# Reading a Nanobody Interface on a DUF4431 Domain-Containing Protein

Target, a DUF4431 domain-containing protein from a Deltaproteobacteria bacterium: MKTLLALLALLTILPSAGHGQQQGWFHYDPSVSRIQGNLIQVTKYGKPTYGSEPETDEKVEVPILVLPTPIRVRTNPERRDALEPMTNVSFVQLIFPDDPAGNLKKYLDQTIVVSGTLALGRRGGHFTDVVMTVKVVNPTGKPL

Starting binder, a nanobody, with both chains numbered sequentially: EVQLVESGGGLVQAGGSLRLSCVASGINLKDHQDAWYRQPPGNERDWVATIMSRYATYADSVKGRFTVSRDNAKNTLYLQMNSLEPEDTATYYCWDGYRRIWGQGTLVTVSS

Co-folded model of the target and the binder:
Amino acid sequence: MKTLLALLALLTILPSAGHGQQQGWFHYDPSVSRIQGNLIQVTKYGKPTYGSEPETDEKVEVPILVLPTPIRVRTNPERRDALEPMTNVSFVQLIFPDDPAGNLKKYLDQTIVVSGTLALGRRGGHFTDVVMTVKVVNPTGKPL
Amino acid sequence: EVQLVESGGGLVQAGGSLRLSCVASGINLKDHQDAWYRQPPGNERDWVATIMSRYATYADSVKGRFTVSRDNAKNTLYLQMNSLEPEDTATYYCWDGYRRIWGQGTLVTVSS
Repeated sequence: MKTLLALLALLTILPSAGHGQQQGWFHYDPSVSRIQGNLIQVTKYGKPTYGSEPETDEKVEVPILVLPTPIRVRTNPERRDALEPMTNVSFVQLIFPDDPAGNLKKYLDQTIVVSGTLALGRRGGHFTDVVMTVKVVNPTGKPL
Repeated sequence: EVQLVESGGGLVQAGGSLRLSCVASGINLKDHQDAWYRQPPGNERDWVATIMSRYATYADSVKGRFTVSRDNAKNTLYLQMNSLEPEDTATYYCWDGYRRIWGQGTLVTVSS
């Protein structure tokens, strides 16, 4: 896979609209990122087979943030082993380490601001390419 | 065997429309994060659109002209392309984010 060619650092962020006007890039854990989007909840098949045998799988409600403008995510510059950069992240599954997302139902289909750490979604319980382990939720977004 | 097969490409005049199809076999696309990409001749593969559940997002260059959709009964992902421009000339690929696989591509040529 020639991911490096597709991600020639300077060229891949220049060509279209991303005029290098910033920090076009968010960084994976340990960086804390703040993202804004519309909260949805999607029913997926969970363990044990994550959809291969749906009649034996539990159904799980997965909170996902829909980003109106896709983000780009890459390895923190201080890390040696680069993780795969993602350049078109529009859907971010939210993971709540201490508490299920039980109280998020009232914010469904509303814009929220979420802070946390981003990671590649590589496991059976991850349903988007990039996931966020959530630290803070701001349901109204700032500034209103 | 898991496969994605694109079709519907061809030659079209600027201002015209095409609908691309991506038929999946060996997997069920329902509720997957699926996407369309395109690779213009001699260039890198660029993102076009992504769909998950009832939600879709688009690259700025195609917003308002292209629509991604999915027919779960036919296990098929679609890209409706309207108001085509010569800059839309590319090989179009579908992508399934759950299995992380590509189709083989279908060529779209837009003549001016």

Every structure and every outcome described here is computed, not measured in an experiment.

## CDR3 and CDR2 at the Target's Loops

Round 1. In the binder's CDR3, R100 becomes tyrosine: R100Y. Does the swap help or hurt?

Result: R100Y is expected to be a weaker binder, so the starting design stays the running best. R100 forms a salt bridge with the target's acidic E84 and D129. The model finds no placement for Y100 that can be trusted, so its contacts can't be read. The likely reason is charge: tyrosine has none to offer the two acids.

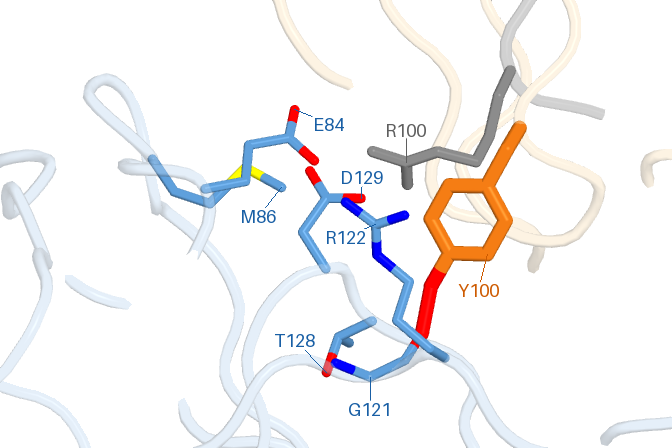
Close-up of R100Y, with the old side chain gray, the new one orange and the target's residues, including E84 and D129, blue. The close-ups each come from a single predicted structure, whose polar contacts are dashed; the discussion ignores those that don't recur across predictions.

Round 2. Two CDR2 replacements arrive together, S53N/T57G. What becomes of the running best?

Result: predicted binding is far weaker, and the running best is unchanged. Before the change, T57 hydrogen-bonds to the target's S90 and rests against it, while S53 only grazes V42. No reliable pose follows. Glycine has no side chain with which to replace the contacts of T57, a probable part of the loss, though the pair is never separated.

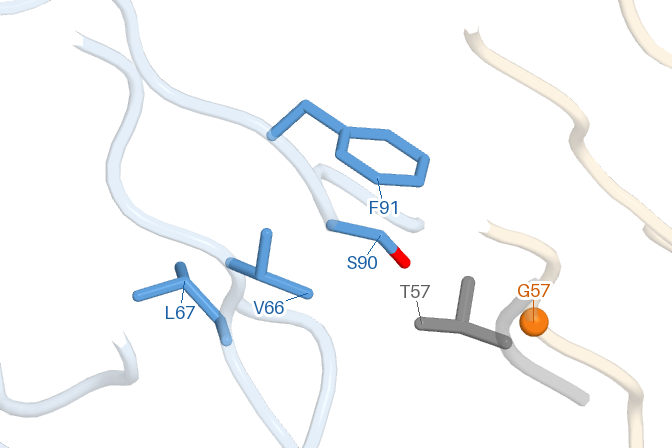
Close-up of T57G, with target residues including S90 and F91.

Round 3. S53V/Y98V/R100N changes one CDR2 residue and two in CDR3. How does the trio compare?

Result: this is expected to be a much weaker binder, and the starting design is kept. Y98 begins with a side-chain hydrogen bond to the backbone of the target's Y50, and R100 with its salt bridge to E84 and D129. The variant has no dependable pose. Valine cannot form Y98's hydrogen bond and asparagine lacks R100's charge, so both may contribute; the round cannot divide the blame.

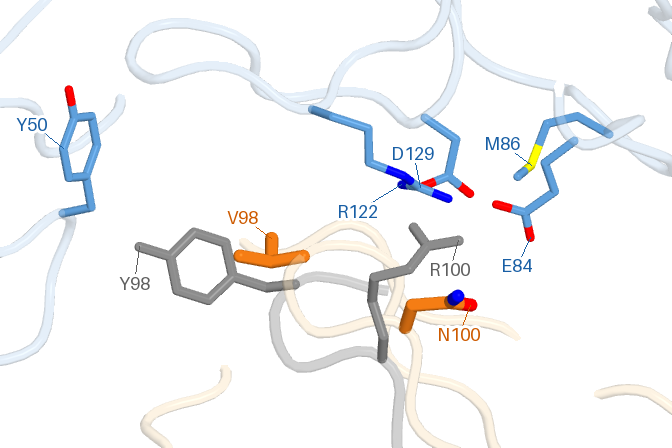
Close-up of R100N and Y98V, with target residues including Y50, E84 and D129.

## CDR1 and the Far End of CDR2

Round 4. L29I/T57S makes two conservative replacements, one in CDR1 and one in CDR2. Is either loop improved?

Result: predicted binding is stronger, and L29I/T57S becomes the running best. S57 keeps the hydrogen bond to the target's S90 but no longer lies against it. Residue 29 has no steady contact in either form. The pose shifts, and the hydrogen bond from D31's backbone to K44 disappears. Serine retains threonine's hydroxyl, which fits the surviving bond, but the contacts do not explain the gain.

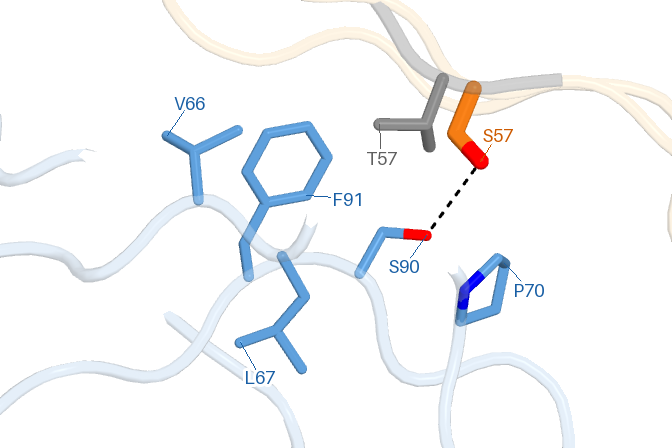
Close-up of T57S, with target residues including S90 and F91.

Round 5. The acid at position 31 in CDR1 becomes its neutral amide, D31N. What does that single replacement do?

Result: D31N is expected to be a stronger binder and is carried forward as the running best. Both side chains lie against the target's V42, but N31 adds a hydrogen bond to the backbone of T43. That extra bond is a plausible reason for the gain, and here nothing else changes to confuse the picture.

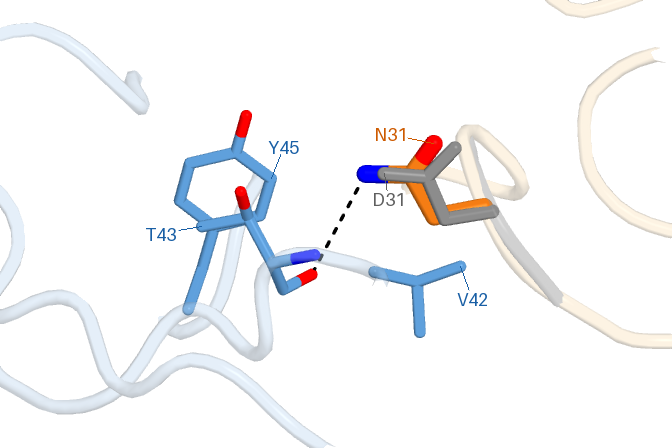
Close-up of D31N, with target residues V42, T43 and Y45.

## The Tip of CDR2 and the Middle of the Site

Round 6. Side by side in CDR2, S53L/R54K swaps a small polar residue for a greasy one and one base for another. Better or worse?

Result: predicted binding is weaker, so the running best stands. L53 settles against the target's V42, where S53 only brushes I40 and V42. Meanwhile R54 gives up a salt bridge with D109, and K54 finds no steady partner. Contacts from M52 to T128 and from Y98 to G125 also go. The lost salt bridge may outweigh the added greasy contact, but the two replacements are not tested apart.

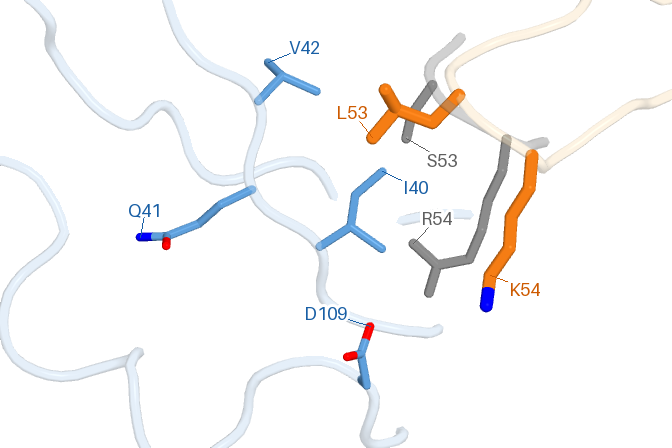
Close-up of S53L and R54K, with target residues including I40, V42 and D109.

Round 7. Q33R/Y98N puts a positive charge in CDR1 and shortens a CDR3 side chain. Does the exchange pay?

Result: this pair is expected to be a far weaker binder and is not kept. R33 holds its place on the target's F91, reaches T128 and gains a salt bridge with D129. Y98, however, covers G124 through F127, whereas N98 merely brushes K44. M52 also loses F127 and T128. Asparagine is too small to replace the tyrosine ring's coverage, which may explain much of the drop despite the new salt bridge.

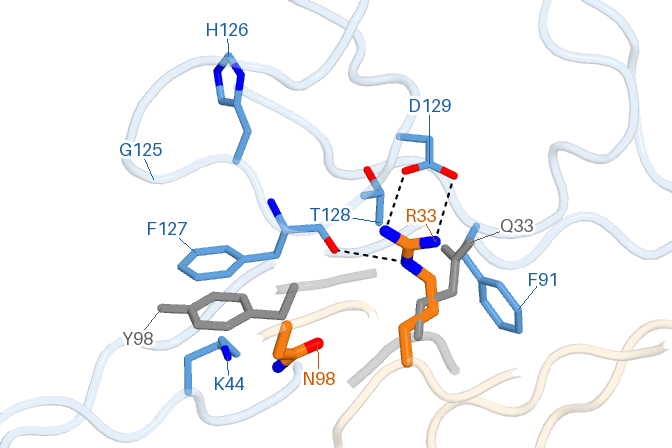
Close-up of Q33R and Y98N, with target residues including K44, F91, F127 and D129.

## The CDR1 Edge and the CDR3 Arginine

Round 8. N28L/I51F places larger greasy side chains in CDR1 and CDR2. Do they improve the fit?

Result: predicted binding is about the same, so the running best is retained. N28 loses a hydrogen bond to the backbone of the target's G51, while L28 rests on P54 instead. I51 has only a glancing contact with F91, and F51 has nothing steady. As the pose moves, N31 trades V42 and T43 for K44 and Y45. Gains and losses appear roughly to cancel.

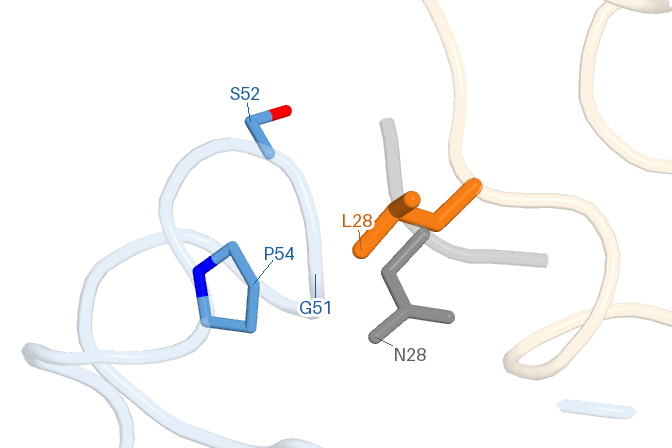
Close-up of N28L, with target residues G51, S52 and P54.

Round 9. R100 is replaced again, this time alone and by a greasy residue: R100L. How much does the change matter?

Result: predicted binding is far weaker, and the running best does not move. In this pose R100 has a salt bridge with the target's D129, a hydrogen bond to the backbone of G121 and contact with R122. L100 only skims R122. Leucine has no charge with which to answer D129, the same shortfall as tyrosine and asparagine at this position.

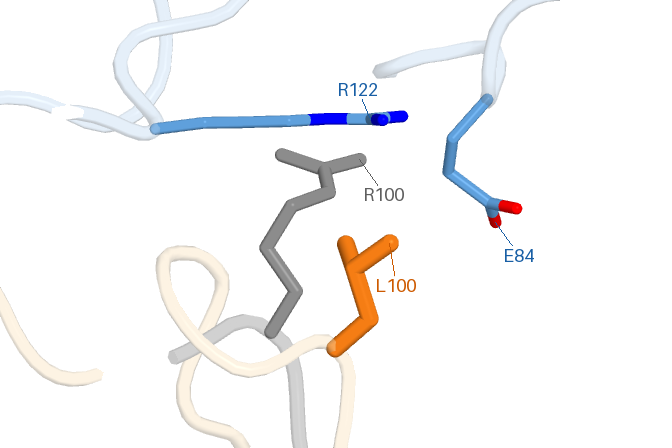
Close-up of R100L, the old binder laid onto the new pose, with target residues E84 and R122.

## CDR2 over the Strands

Round 10. N31H/R54K/Y55W touches CDR1 once and CDR2 twice. Can the wider ring at position 55 carry the set?

Result: the triple replacement is expected to be a weaker binder, so it is set aside. W55 still covers the target's I40 and F91 and adds V42, but it loses V66 and the hydrogen bond to N38. H31 leaves V42 and T43 for Y50, K54 lacks R54's salt bridge with D109, and Q33 loses F91 as the pose shifts. The lost polar contacts may matter, but no single replacement can be blamed.

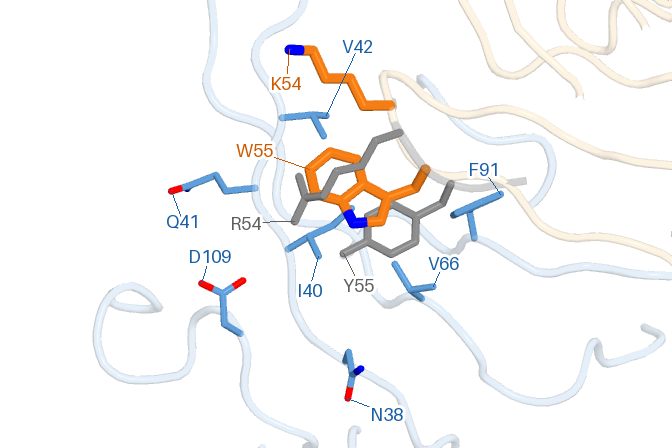
Close-up of Y55W and R54K, with target residues including N38, V42, V66 and D109.

Round 11. I51A/Y55R trims one CDR2 side chain and charges another. What follows?

Result: predicted binding is far weaker, and the running best remains. Y55 starts out against the target's I40, V66 and F91, with a hydrogen bond to N38; I51 just grazes F91. The variant gives no pose worth reading. A charged arginine is probably a poor match for that greasy surface, although I51A might also contribute.

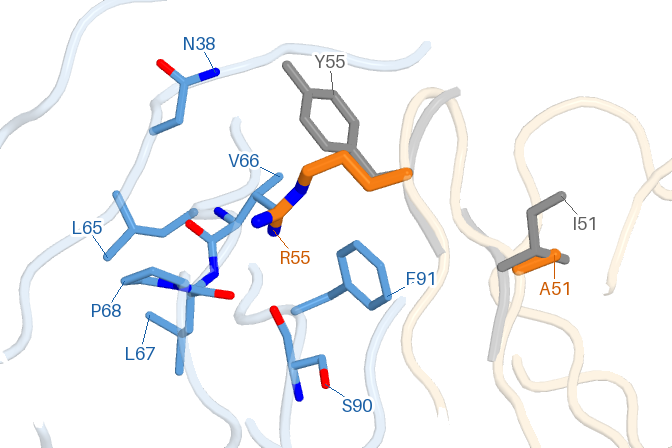
Close-up of Y55R and I51A, the variant laid onto the earlier design's pose, with target residues including N38, V66 and F91.

Round 12. S53F tests a large aromatic side chain at the CDR2 tip, with no other change. Does the added surface help?

Result: S53F is expected to be a weaker binder and is dropped. F53 lies firmly against the target's I40 and V42, which S53 only brushes. More contact therefore accompanies a worse prediction, and the contacts do not show why.

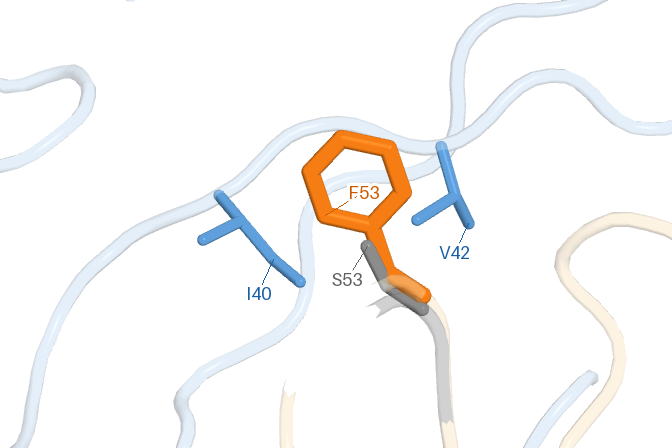
Close-up of S53F, with target residues I40 and V42.

## CDR3 over the Target's Loop

Round 13. K30D/G97N reverses a charge in CDR1 and gives a CDR3 glycine a polar side chain. Where does this lead?

Result: predicted binding is weaker, leaving the running best as it is. N97 reaches the target's T128 and hydrogen-bonds to D129, where G97 has no steady contact. K30's slight touch on Y45 vanishes. Elsewhere, M52 loses F127 and Y98 loses G125 and H126. These losses may outweigh the polar gain, but the effects of K30D and G97N remain entangled.

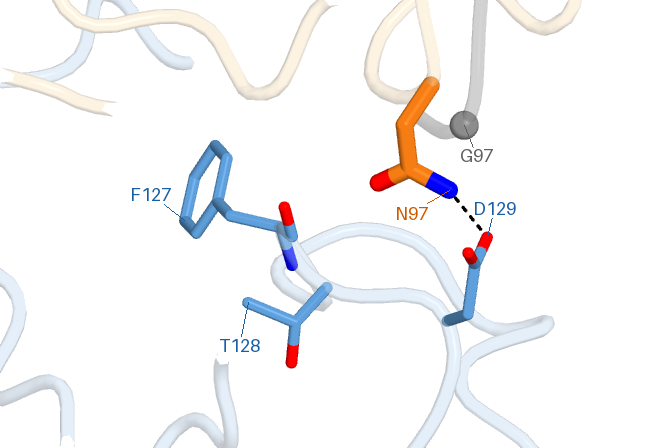
Close-up of G97N, with target residues F127, T128 and D129.

Round 14. S53L/G97H/Y98D alters the CDR2 tip and two neighbors in CDR3. What does the combination do?

Result: predicted binding is stronger, and this triple replacement becomes the running best. H97 meets the target's T128 and D129 and hydrogen-bonds to D129. D98 gives up the loop from G124 to F127 but forms a salt bridge with K44, while L53 rests on V42. M52 loses F127 and T128, and R54 loses D109. The opposite charges of D98 and K44 offer a likely reason, but the credit belongs to the set.

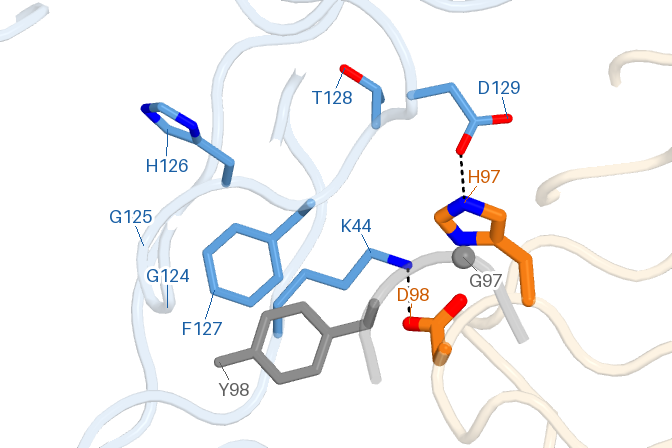
Close-up of Y98D and G97H, with target residues including K44, F127, T128 and D129.

## CDR2 and CDR3 Together

Round 15. M52L/R54K makes two mild CDR2 replacements. Does the running best notice?

Result: predicted binding is essentially unchanged, so the running best is kept. L52 stays on the target's I64 and F91 and adds V42. Position 54 has no steady contact before or after. Leucine and methionine are both greasy and similar in size, which fits the even outcome.

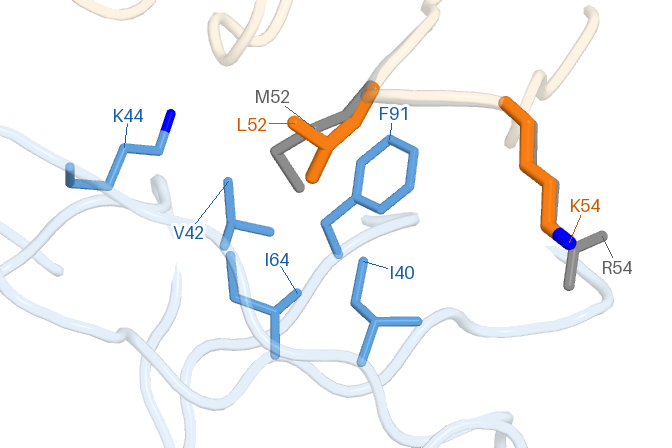
Close-up of M52L and R54K, with target residues including V42, I64 and F91.

Round 16. Y55D replaces the CDR2 ring with a small acid, alone. How does the site respond?

Result: Y55D is expected to be a much weaker binder, and the running best holds. D55 still touches the target's V66 and F91 but loses I40. R99 gains a hydrogen bond to the backbone of T49 and contact with Y50, without rescuing the prediction. A short, charged side chain probably suits this greasy patch poorly.

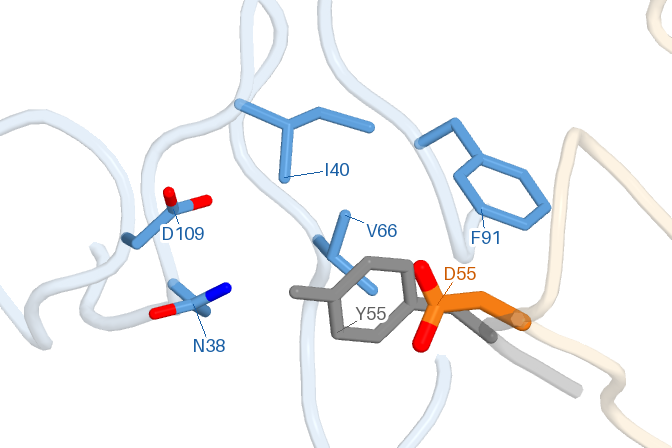
Close-up of Y55D, with target residues including I40, V66 and F91.

Round 17. L53F/R99E enlarges the CDR2 tip and reverses a charge in CDR3. What is the effect?

Result: predicted binding is far weaker, and the pair is not carried forward. R99 loses its hydrogen bond to the backbone of the target's G51 and its contact with G51 and S52; E99 only skims Y50. F53 has no steady contact, where L53 rests on V42. The shorter, oppositely charged E99 may be unable to replace arginine's contacts, though L53F could share the blame.

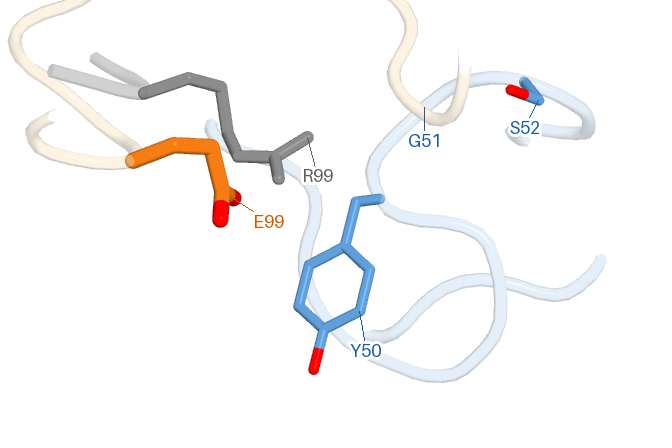
Close-up of R99E, with target residues Y50, G51 and S52.

## The Whole Interface

The overall best is the design from round 14, carrying L29I/D31N/S53L/T57S/G97H/Y98D. It is expected to be a far stronger binder than the starting design, with a confidently modelled interface.

Final binder: EVQLVESGGGLVQAGGSLRLSCVASGINIKNHQDAWYRQPPGNERDWVATIMLRYASYADSVKGRFTVSRDNAKNTLYLQMNSLEPEDTATYYCWDHDRRIWGQGTLVTVSS

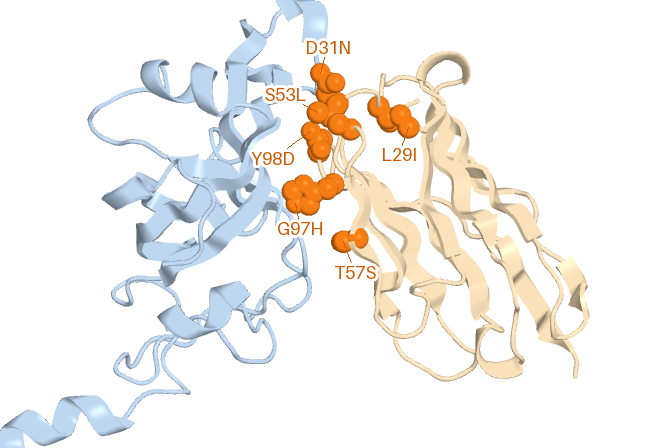
The whole final complex, target pale blue and binder pale orange, with the side chains that differ from the start as orange spheres.

## What This Target Wants from a Binder

The predictions favor a greasy center with polar and charged contacts around it. Position 55 wants tyrosine against the target's I40, V66 and F91: aspartate alone is far worse, and the sets containing arginine or tryptophan also lose. Position 52 accepts methionine or leucine over I64 and F91.

Position 100 wants arginine facing the target's acids. Tyrosine and leucine each fail alone, and asparagine fails within a set. Arginine at 99 also looks worth keeping, though its only test comes paired with L53F. At 31, asparagine beats aspartate in a clean comparison. At 57, a hydroxyl seems useful, since serine appears in a winning pair and glycine in a losing one.

Histidine at 97 and aspartate at 98, near D129 and K44, are favored only as part of a set with L53. Leucine at 53 is itself uncertain, having also appeared in a losing pair, while phenylalanine there is worse alone. The salt bridge from R54 to D109 looks dispensable, because the final design lacks it.

The predictions advise against removing the charge at 100, placing a charge at 55, or assuming that more contact means better binding. Whether any of these designs truly binds remains unknown.